# Substitutions in an antibody Fv against NirD

Target, the nitrite reductase small subunit NirD from an Acidobacteriota bacterium: MRWVRVAAADEVPDGRGRAFSAGDLRIALFRDGDTWHAIDESCPHEGTSLAAGVLHEGRVICPLHAWVFDVRTGQCPRGTHEGVRVYATRCEDGWVEVQTP

Starting Fv, with heavy (HC) and light (LC) chains each numbered sequentially: VH: EVQLVESGGGVVQPGRSLRLSCAASGFTVDDYLMHWVRQAPGKGPEWVAVIIRFTSYTHSADSVKGRFTISRDNSFNTLYLQMNSLGPEDTAVYYCAREREPTPRSKSYTGFEFWGQGTLVTVSS VL: QSVLTQPPSVSGAPGQRVTISCTGSSSNIGGGESVHWYQQLPGRAPKLLIFDNNKRPSGVPDRFSGSKSGTSASLAITGLQTEDEAYYYCQSALPLSFSRVFGGGTKVTVL

A model of the two together, with the target as the first chain:
């Protein structure tokens, strides 16, 4: 497990998401106030970028089929569909870092 | 049996407000994409708003944005449409509708398979 | 002007075939969004007739069929019957959006 610098802290507007590379991984990084959430970029079944999704009350809503993922757990709220992987985040010296396997 | 029953329509003066209700039975409204659709006399349907399943997130047509609010009360299994600042252009039959559940392999949103009977809203002085 | 364009009317004699076009753009149908069709009898709510371009709900006769190509879709009614006289609407979505769009409708008249 290692920390990878992925973005400047100001690259993602509050309440928004953006896609970045973390090594060989593609992640969607979301900002929620002073908190950061990193999840897999690809929606499990169609590959749509979750970075283009809506962040609302701790959940990301995929714009293609309105699939819903909790940003802390990566899971659907009622478990009705496959979830996504979640990665630890930290903000160091104005940079957001993501922990990769 | 799935049923959707709208109520709350009526005749109102311009500038006033109304709240429409859609009582649902045979399914849980929180599990589906739920919509309001309106149809002005002699016109085709116009999509109004959606509330996203499992969330309180909503999206509305530009024509009603800022004036109309879709919401859901899971305790009563009921969908609502709060309509503010009504004008003559809002005169229509208002339907609630349930979108079909997509499969995990679906590539697009799907059709509205259940509709209520509609409730008439007339905005007139 | 509707985002999805339909002819205002089409007509046919009983037993004939009629088609209804639904013309969109790269911003909807051409962007990969499915097309759905509704039948509306006078005084009634719309009823889902065709979904996901070409699939029929249970209870819809096989003389109704749908297709999609490029930026357009088509509904065909074969063996036209007097009870088919109604308004028909196409519907799709905007890509990467929660918005839905309807066509302006087509009145089918049975001669």
């Amino acid at each position: 497990m290692r920390w990878v610098r992925v973005a400047a802290a100001d690259e993602v507007p509050d309440g928004r998401g953006r896609a970045f590379s973390a090594g060989d991984l593609r992640i969607a990084l979301f900002r929620d106030g002073d908190t950061w959430h990193a999840i897999d970029e690809s929606c499990p079944h169609e590959g749509t970028s979750l970075a283009a999704g809506v962040l609302h009350e701790g959940r990301v809503i995929c714009p293609l089929h309105a699939w819903v993922f909790d940003v802390r757990t990566g899971q659907c709220p009622r478990g009705t569909h496959e979830g996504v992987r979640v990665y630890a985040t930290r903000c160091e010296d104005g940079w957001v870092e993501v922990q990769t396997p | 049996e799935v049923q959707l029953v709208e109520s709350g329509g009526g005749v109102v003066q311009p500038g006033r407000s109304l709240r429409l209700s859609c009582a649902a039975s045979g399914f849980t409204v929180d599990d589906y994409l739920m919509h309001w659709v309106r149809q002005a006399p002699g016109k085709g349907p116009e999509w109004v708003a959606v509330i996203i399943r499992f969330t309180s997130y909503t999206h509305s047509a530009d024509s009603v944005k800022g004036r109309f609010t879709i919401s859901r009360d899971n305790s009563f299994n009921t969908l609502y449409l709060q309509m503010n600042s009504l004008g003559p252009e809002d005169t229509a039959v208002y339907y609630c509708a349930r979108e079909r559940e997509p499969t995990p392999r679906s590539k697009s949103y799907t059709g509205f398979e259940f509709w209520g009977q509609g409730t008439l809203v007339t905005v007139s002085s | 002007q509707s985002v999805l364009t339909q002819p205002p009317s089409v007509s046919g004699a009983p037993g004939q075939r009629v088609t209804i076009s639904c013309t969109g753009s790269s911003s909807n149908i051409g962007g990969g969004e499915s097309v759905h069709w509704y039948q509306q009898l006078p005084g009634r709510a719309p009823k889902l007739l065709i979904f996901d371009n070409n699939k029929r709900p249970s209870g819809v006769p096989d003389r109704f069929s749908g297709s999609k190509s490029g930026t357009s879709a088509s509904l065909a009614i074969t063996g036209l019957q007097t009870e088919d006289e109604a308004y028909y609407y196409c519907q799709s979505a905007l890509p990467l959006s929660f918005s839905r769009v309807f066509g302006g409708g087509t009145k089918v008249t049975v001669l």

All structures and binding effects described here are computed predictions, not measurements.

1. The first design is HC S108N + LC L96N + LC S97L. Beforehand, HC S108 hydrogen-bonds through its backbone to target H65, LC L96 rests on target P63, and LC S97 grazes that proline. The set is predicted to be harmful and is dropped. HC N108 keeps the bond and LC L97 meets target V54 and P63, but LC N96 loses contact. A polar amide may cover proline less well than leucine does.

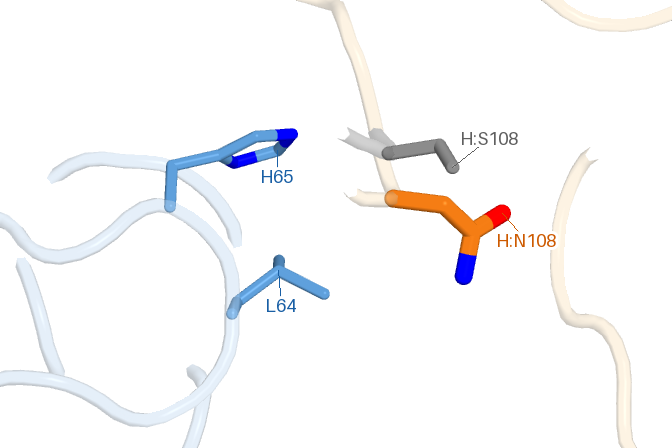
HC S108N beside target L64 and H65, with the old side chain gray, the new one orange and target residues blue. Throughout, dashed lines are the polar contacts of just the one model drawn; the text follows the consensus of the predictions, so the two can differ.

2. Next comes HC S56N + HC S108E + HC Y109M. HC S56 hydrogen-bonds to target H56 and E57, and HC S108 to target H65. HC Y109 bonds to the target P63 backbone and lies against L64 and H65. The change is predicted to be harmless but brings no gain, so the starting design stays. Those hydrogen bonds disappear while HC M109 still covers target H65, suggesting they are dispensable here.

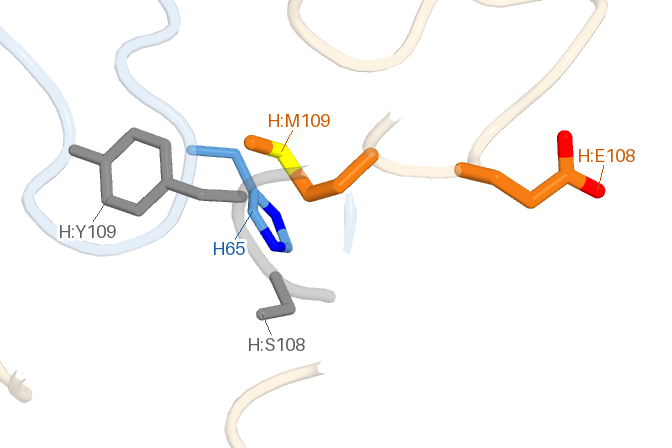
HC Y109M and HC S108E near target H65.

3. HC D30S + HC Y57E + LC S97W alters, respectively, a salt bridge to target R78, a ring lying on target V54, H56 and I61, and a slight contact with target P63. This is predicted to be very harmful and is discarded. No reliable binding geometry emerges. Placing a charge on a largely nonpolar patch is one plausible cause.

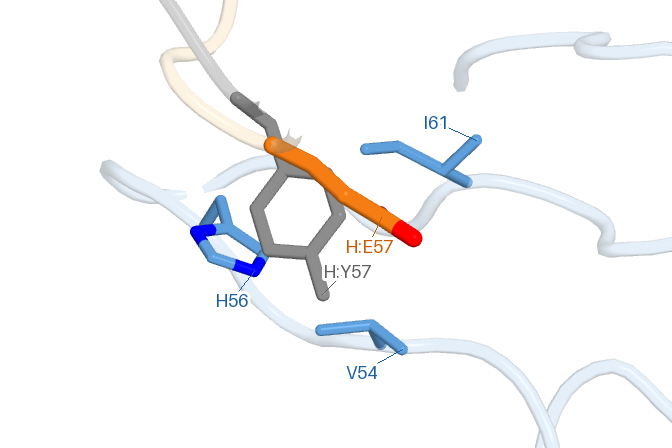
HC Y57E with target V54, H56 and I61.

4. In HC R53Y + HC S56G + HC T103L, the old arginine skims target H65 through V68, the serine bonds to target H56 and E57, and the threonine has no lasting contact. Predicted to be helpful, this becomes the best design so far. HC L103 packs against target R78 and T80, while neighboring HC P104 gains a backbone bond to T80 and contact with H81. HC Y53 and G56 touch only lightly, and several hydrogen bonds are lost, so the new loop contacts may supply the gain.

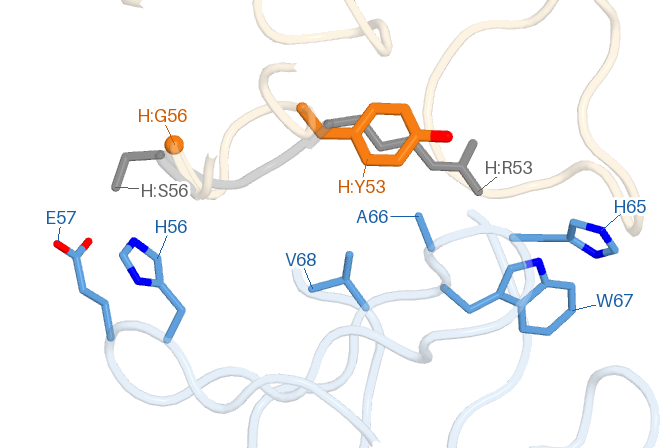
HC R53Y and HC S56G with target H56, E57 and H65 through V68.

5. Design 4 now receives HC L33N + HC F54Y + HC Y57L + LC S97G. HC L33 has no stable contact, HC F54 sits against target R59, V68, P77 and R78, and HC Y57 covers target V54, H56 and I61. LC S97 shares a backbone bond with target P63. The combination is predicted to be strongly harmful and is set aside. The complex cannot be modelled confidently, though losing the HC Y57 ring is a reasonable suspect.

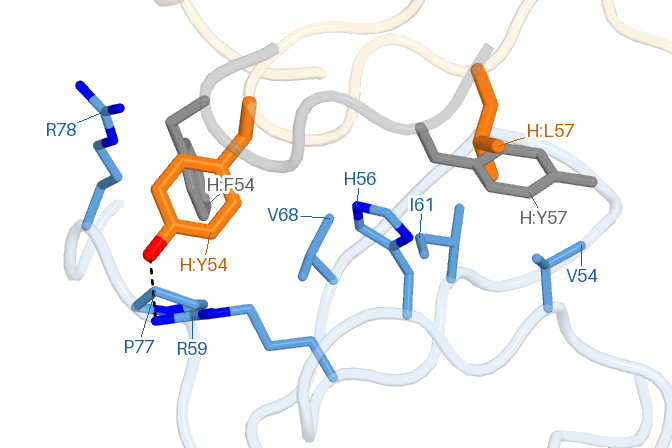
HC F54Y and HC Y57L among target V54, H56, R59, I61, V68, P77 and R78.

6. HC L33R + HC F54L + HC L103Y + HC S108G replaces an unengaged leucine, the ring beside target V68 and P77, the leucine on target R78 and T80, and a serine grazing target H45 and H65. It is predicted to be very harmful, and design 4 stands. Without a dependable structure, the effects of added charge and altered side-chain shape cannot be separated.

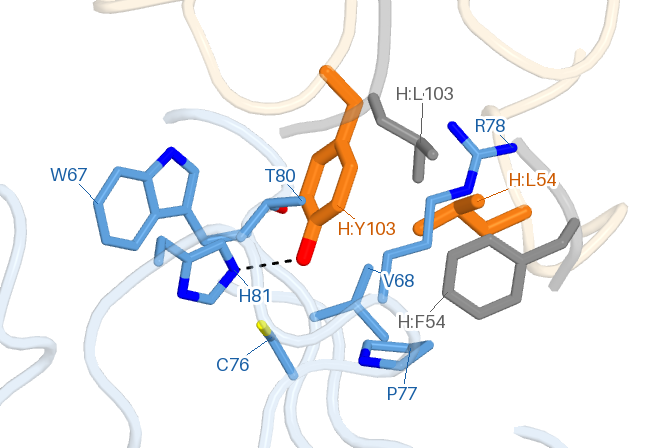
HC L103Y and HC F54L near target V68, P77, R78 and T80.

7. The next set is HC D30Y + HC Y109L + LC S97M. The old residues respectively pair with target R78, lean on target H65 and bond to the target P63 backbone. Predicted to be severely harmful, it is not kept. The binder's placement is uncertain; removal of the salt bridge may contribute.

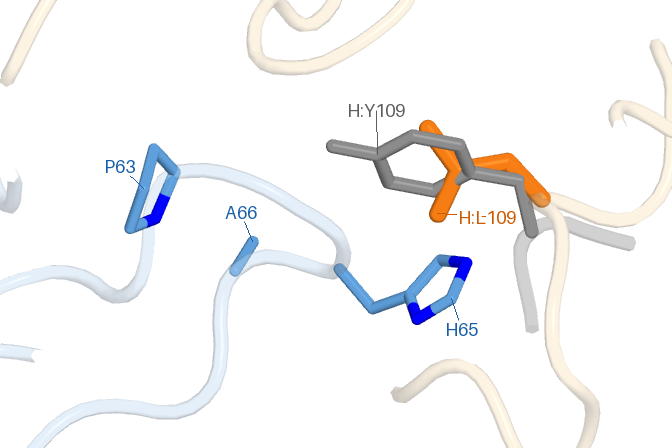
HC Y109L beside target P63, H65 and A66.

8. Before HC F54Y + HC R105F + LC L96F, the phenylalanine contacts target R59, V68, P77 and R78, the arginine target T80, and the leucine target P63. These substitutions are predicted to be harmless, leaving design 4 in place. HC Y54 adds a backbone bond to target R59, HC F105 stays on target T80, and LC F96 also reaches target T48. These gains may be offset as HC L103 leaves target R78 and HC P104 loses its bond to target T80.

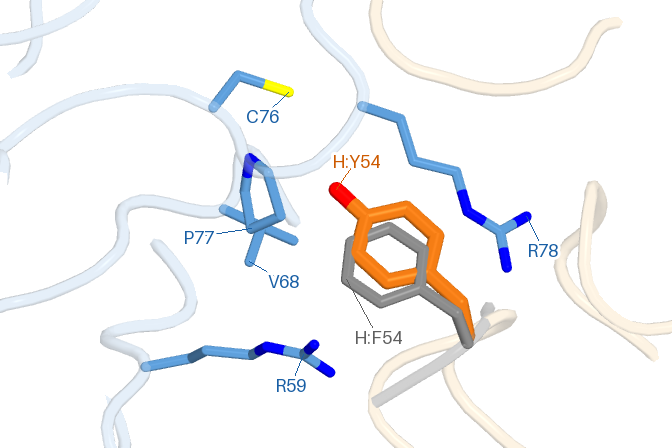
HC F54Y with target R59, V68, C76, P77 and R78.

9. Consider HC D30E + HC T55P + LC F98D. HC D30 pairs with target R78, HC T55 bonds to target H56 and touches I61 and V68, and LC F98 covers target V54, I61, C62, P63 and A66. The result is predicted to be very harmful and is dropped. No trustworthy complex is obtained. Aspartate probably suits that nonpolar surface poorly, and proline may distort the HC loop.

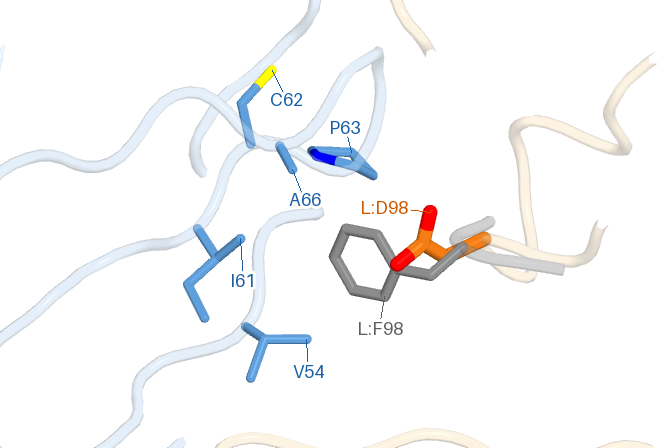
LC F98D against target V54, I61, C62, P63 and A66.

10. HC I52M + HC R105P + HC Y109I + LC F98G changes residues resting on target I61, T80, H65 and the patch around P63, respectively. The design is predicted to be strongly harmful and goes no further. Its contacts cannot be assigned, but glycine has no side chain to fill the space LC F98 vacates, a likely cost.

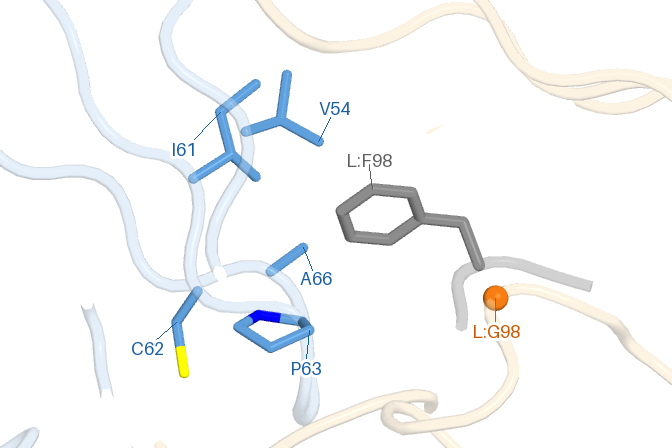
LC F98G against target V54, I61, C62, P63 and A66.

11. In HC Y53I + HC P104Q + HC Y109H, the first tyrosine brushes target A66 and V68, the proline meets target W67, T80 and H81, and the second tyrosine covers target H65. This is predicted to be very harmful, so design 4 remains. HC Q104 hydrogen-bonds to target H65, A66, W67 and T80. However, HC I53 and H109 lack lasting contacts, HC L103 loses its packing, and HC D30 its salt bridge. New hydrogen bonds, which must compete with water, apparently do not repay those losses.

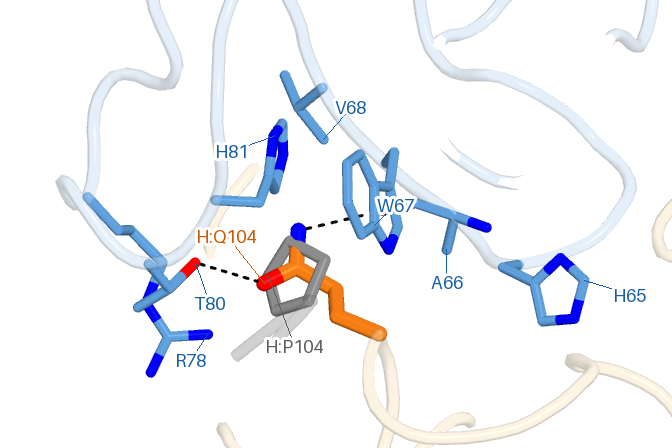
HC P104Q among target H65, A66, W67, T80 and H81.

12. HC T55L + HC L103D + HC Y109N replaces the threonine on target H56, I61 and V68, the leucine on target R78 and T80, and the tyrosine on target H65. Predicted to be highly harmful, the set is discarded. There is no convincing bound arrangement; exchanging packing side chains for shorter polar ones may be responsible.

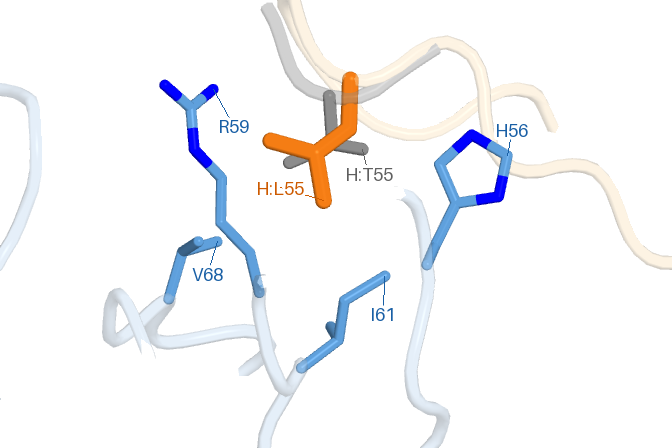
HC T55L near target H56, R59, I61 and V68.

13. With HC F54Y + HC P102E + HC S108G, the outgoing ring lies against target R59, V68, P77 and R78, the proline has no regular partner, and the serine grazes target H45 and H65. The substitutions are predicted to be helpful and join those of design 4 in the best design so far. Their own contacts stay the same, while LC L96 gains target L64. The contacts do little to explain the improvement.

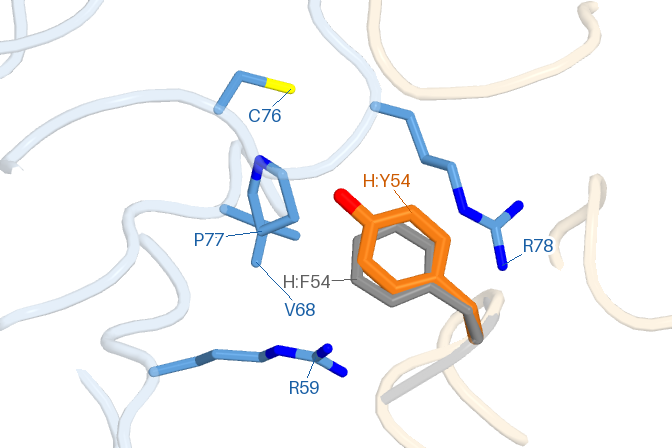
HC F54Y beside target R59, V68, C76, P77 and R78.

14. HC Y57L + HC Y109A + LC F98D is made on design 13. HC Y57 covers target V54, H56 and I61, HC Y109 bonds to the target L64 backbone and touches H65, and LC F98 spans target I61 to P63 plus A66. The change is predicted to be very harmful and is not retained. No reliable complex results, plausibly because so much aromatic surface goes at once.

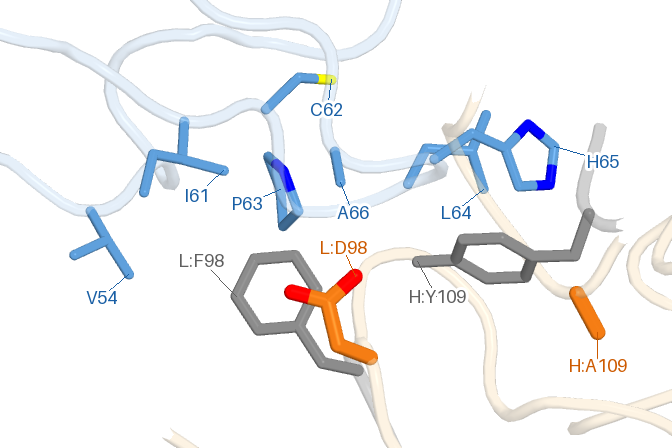
LC F98D and HC Y109A with target V54 and I61 through A66.

15. In HC Y53W + HC G56N + LC G31A + LC P95Y, the old tyrosine brushes target A66 and V68, HC G56 grazes target H56, and neither LC residue holds a contact. This design is predicted to be helpful, and all four substitutions carry forward. HC W53 bonds to the target A66 backbone and packs against R78 and H81, while LC Y95 reaches target L64. HC N56 stays marginal and LC A31 unengaged. HC D30 and D31 lose their salt bridges to target R78, but HC D31 and Y54 now hydrogen-bond to it. The larger rings probably fill unused space, though neither is tested alone.

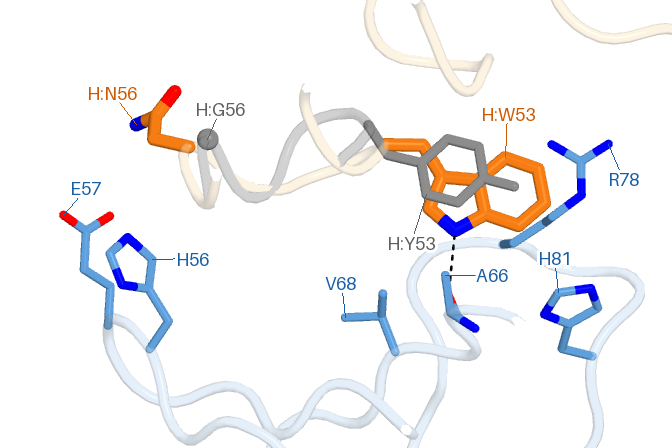
HC Y53W and HC G56N with target H56, E57, A66, V68, R78 and H81.

16. HC Y57R + HC Y109F + LC E33D alters the ring on target V54, H56 and I61, the tyrosine engaging target L64 and H65, and a glutamate hydrogen-bonded to target H65. It is predicted to be strongly harmful and is dropped. The geometry is unresolved. Charge on a nonpolar patch, a missing hydroxyl and a shorter acid could each contribute.

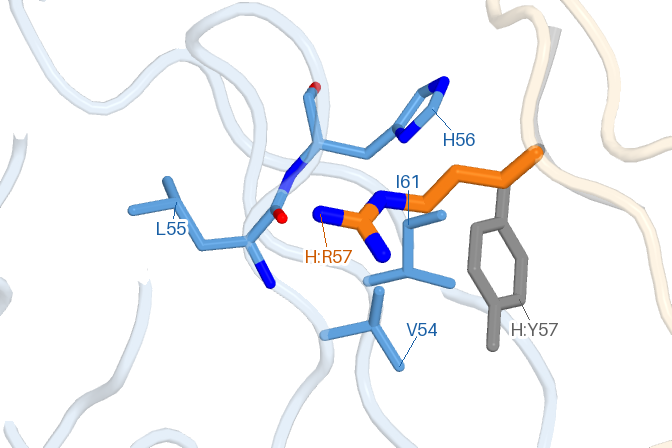
HC Y57R near target V54, L55, H56 and I61.

Design 15 is the overall best, predicted to be far better than the start. It carries HC R53W + HC F54Y + HC S56N + HC P102E + HC T103L + HC S108G + LC G31A + LC P95Y.

Final sequence: VH: EVQLVESGGGVVQPGRSLRLSCAASGFTVDDYLMHWVRQAPGKGPEWVAVIIWYTNYTHSADSVKGRFTISRDNSFNTLYLQMNSLGPEDTAVYYCAREREELPRSKGYTGFEFWGQGTLVTVSS VL: QSVLTQPPSVSGAPGQRVTISCTGSSSNIGAGESVHWYQQLPGRAPKLLIFDNNKRPSGVPDRFSGSKSGTSASLAITGLQTEDEAYYYCQSALYLSFSRVFGGGTKVTVL

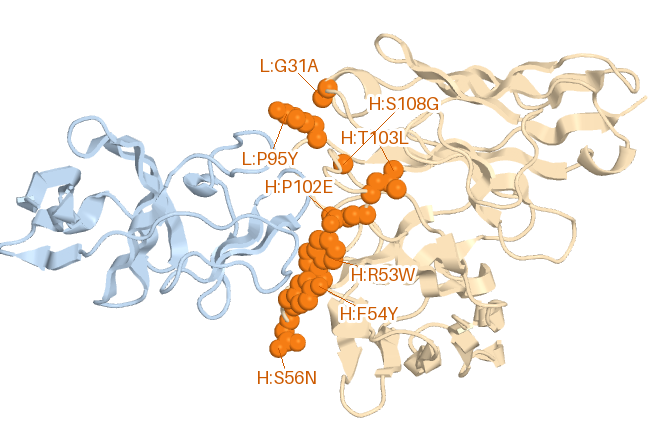
The final complex, with the target pale blue, the binder pale orange and side chains that differ from the start as orange spheres.

Against NirD, the predictions favor aromatic residues at HC 57 and LC 98, supported by HC I52 and T55, over the largely nonpolar surface of target V54, I61, P63, A66 and V68. Around target R78 and H81, they favor large rings that can hydrogen-bond, HC W53 and Y54, alongside acids: HC E101 and E102 both form salt bridges with target R78 in the final model. Target P63 and L64 suit the hydrophobic cover of LC L96 and Y95, while HC Y109 and LC E33 engage target H65. Methionine at HC 109 is tolerated in one early design.

The predictions disfavor replacing HC Y57 or LC F98 with charged or smaller residues, and trading packing for extra hydrogen bonds. Because every design combines substitutions, these preferences for individual positions remain inferences.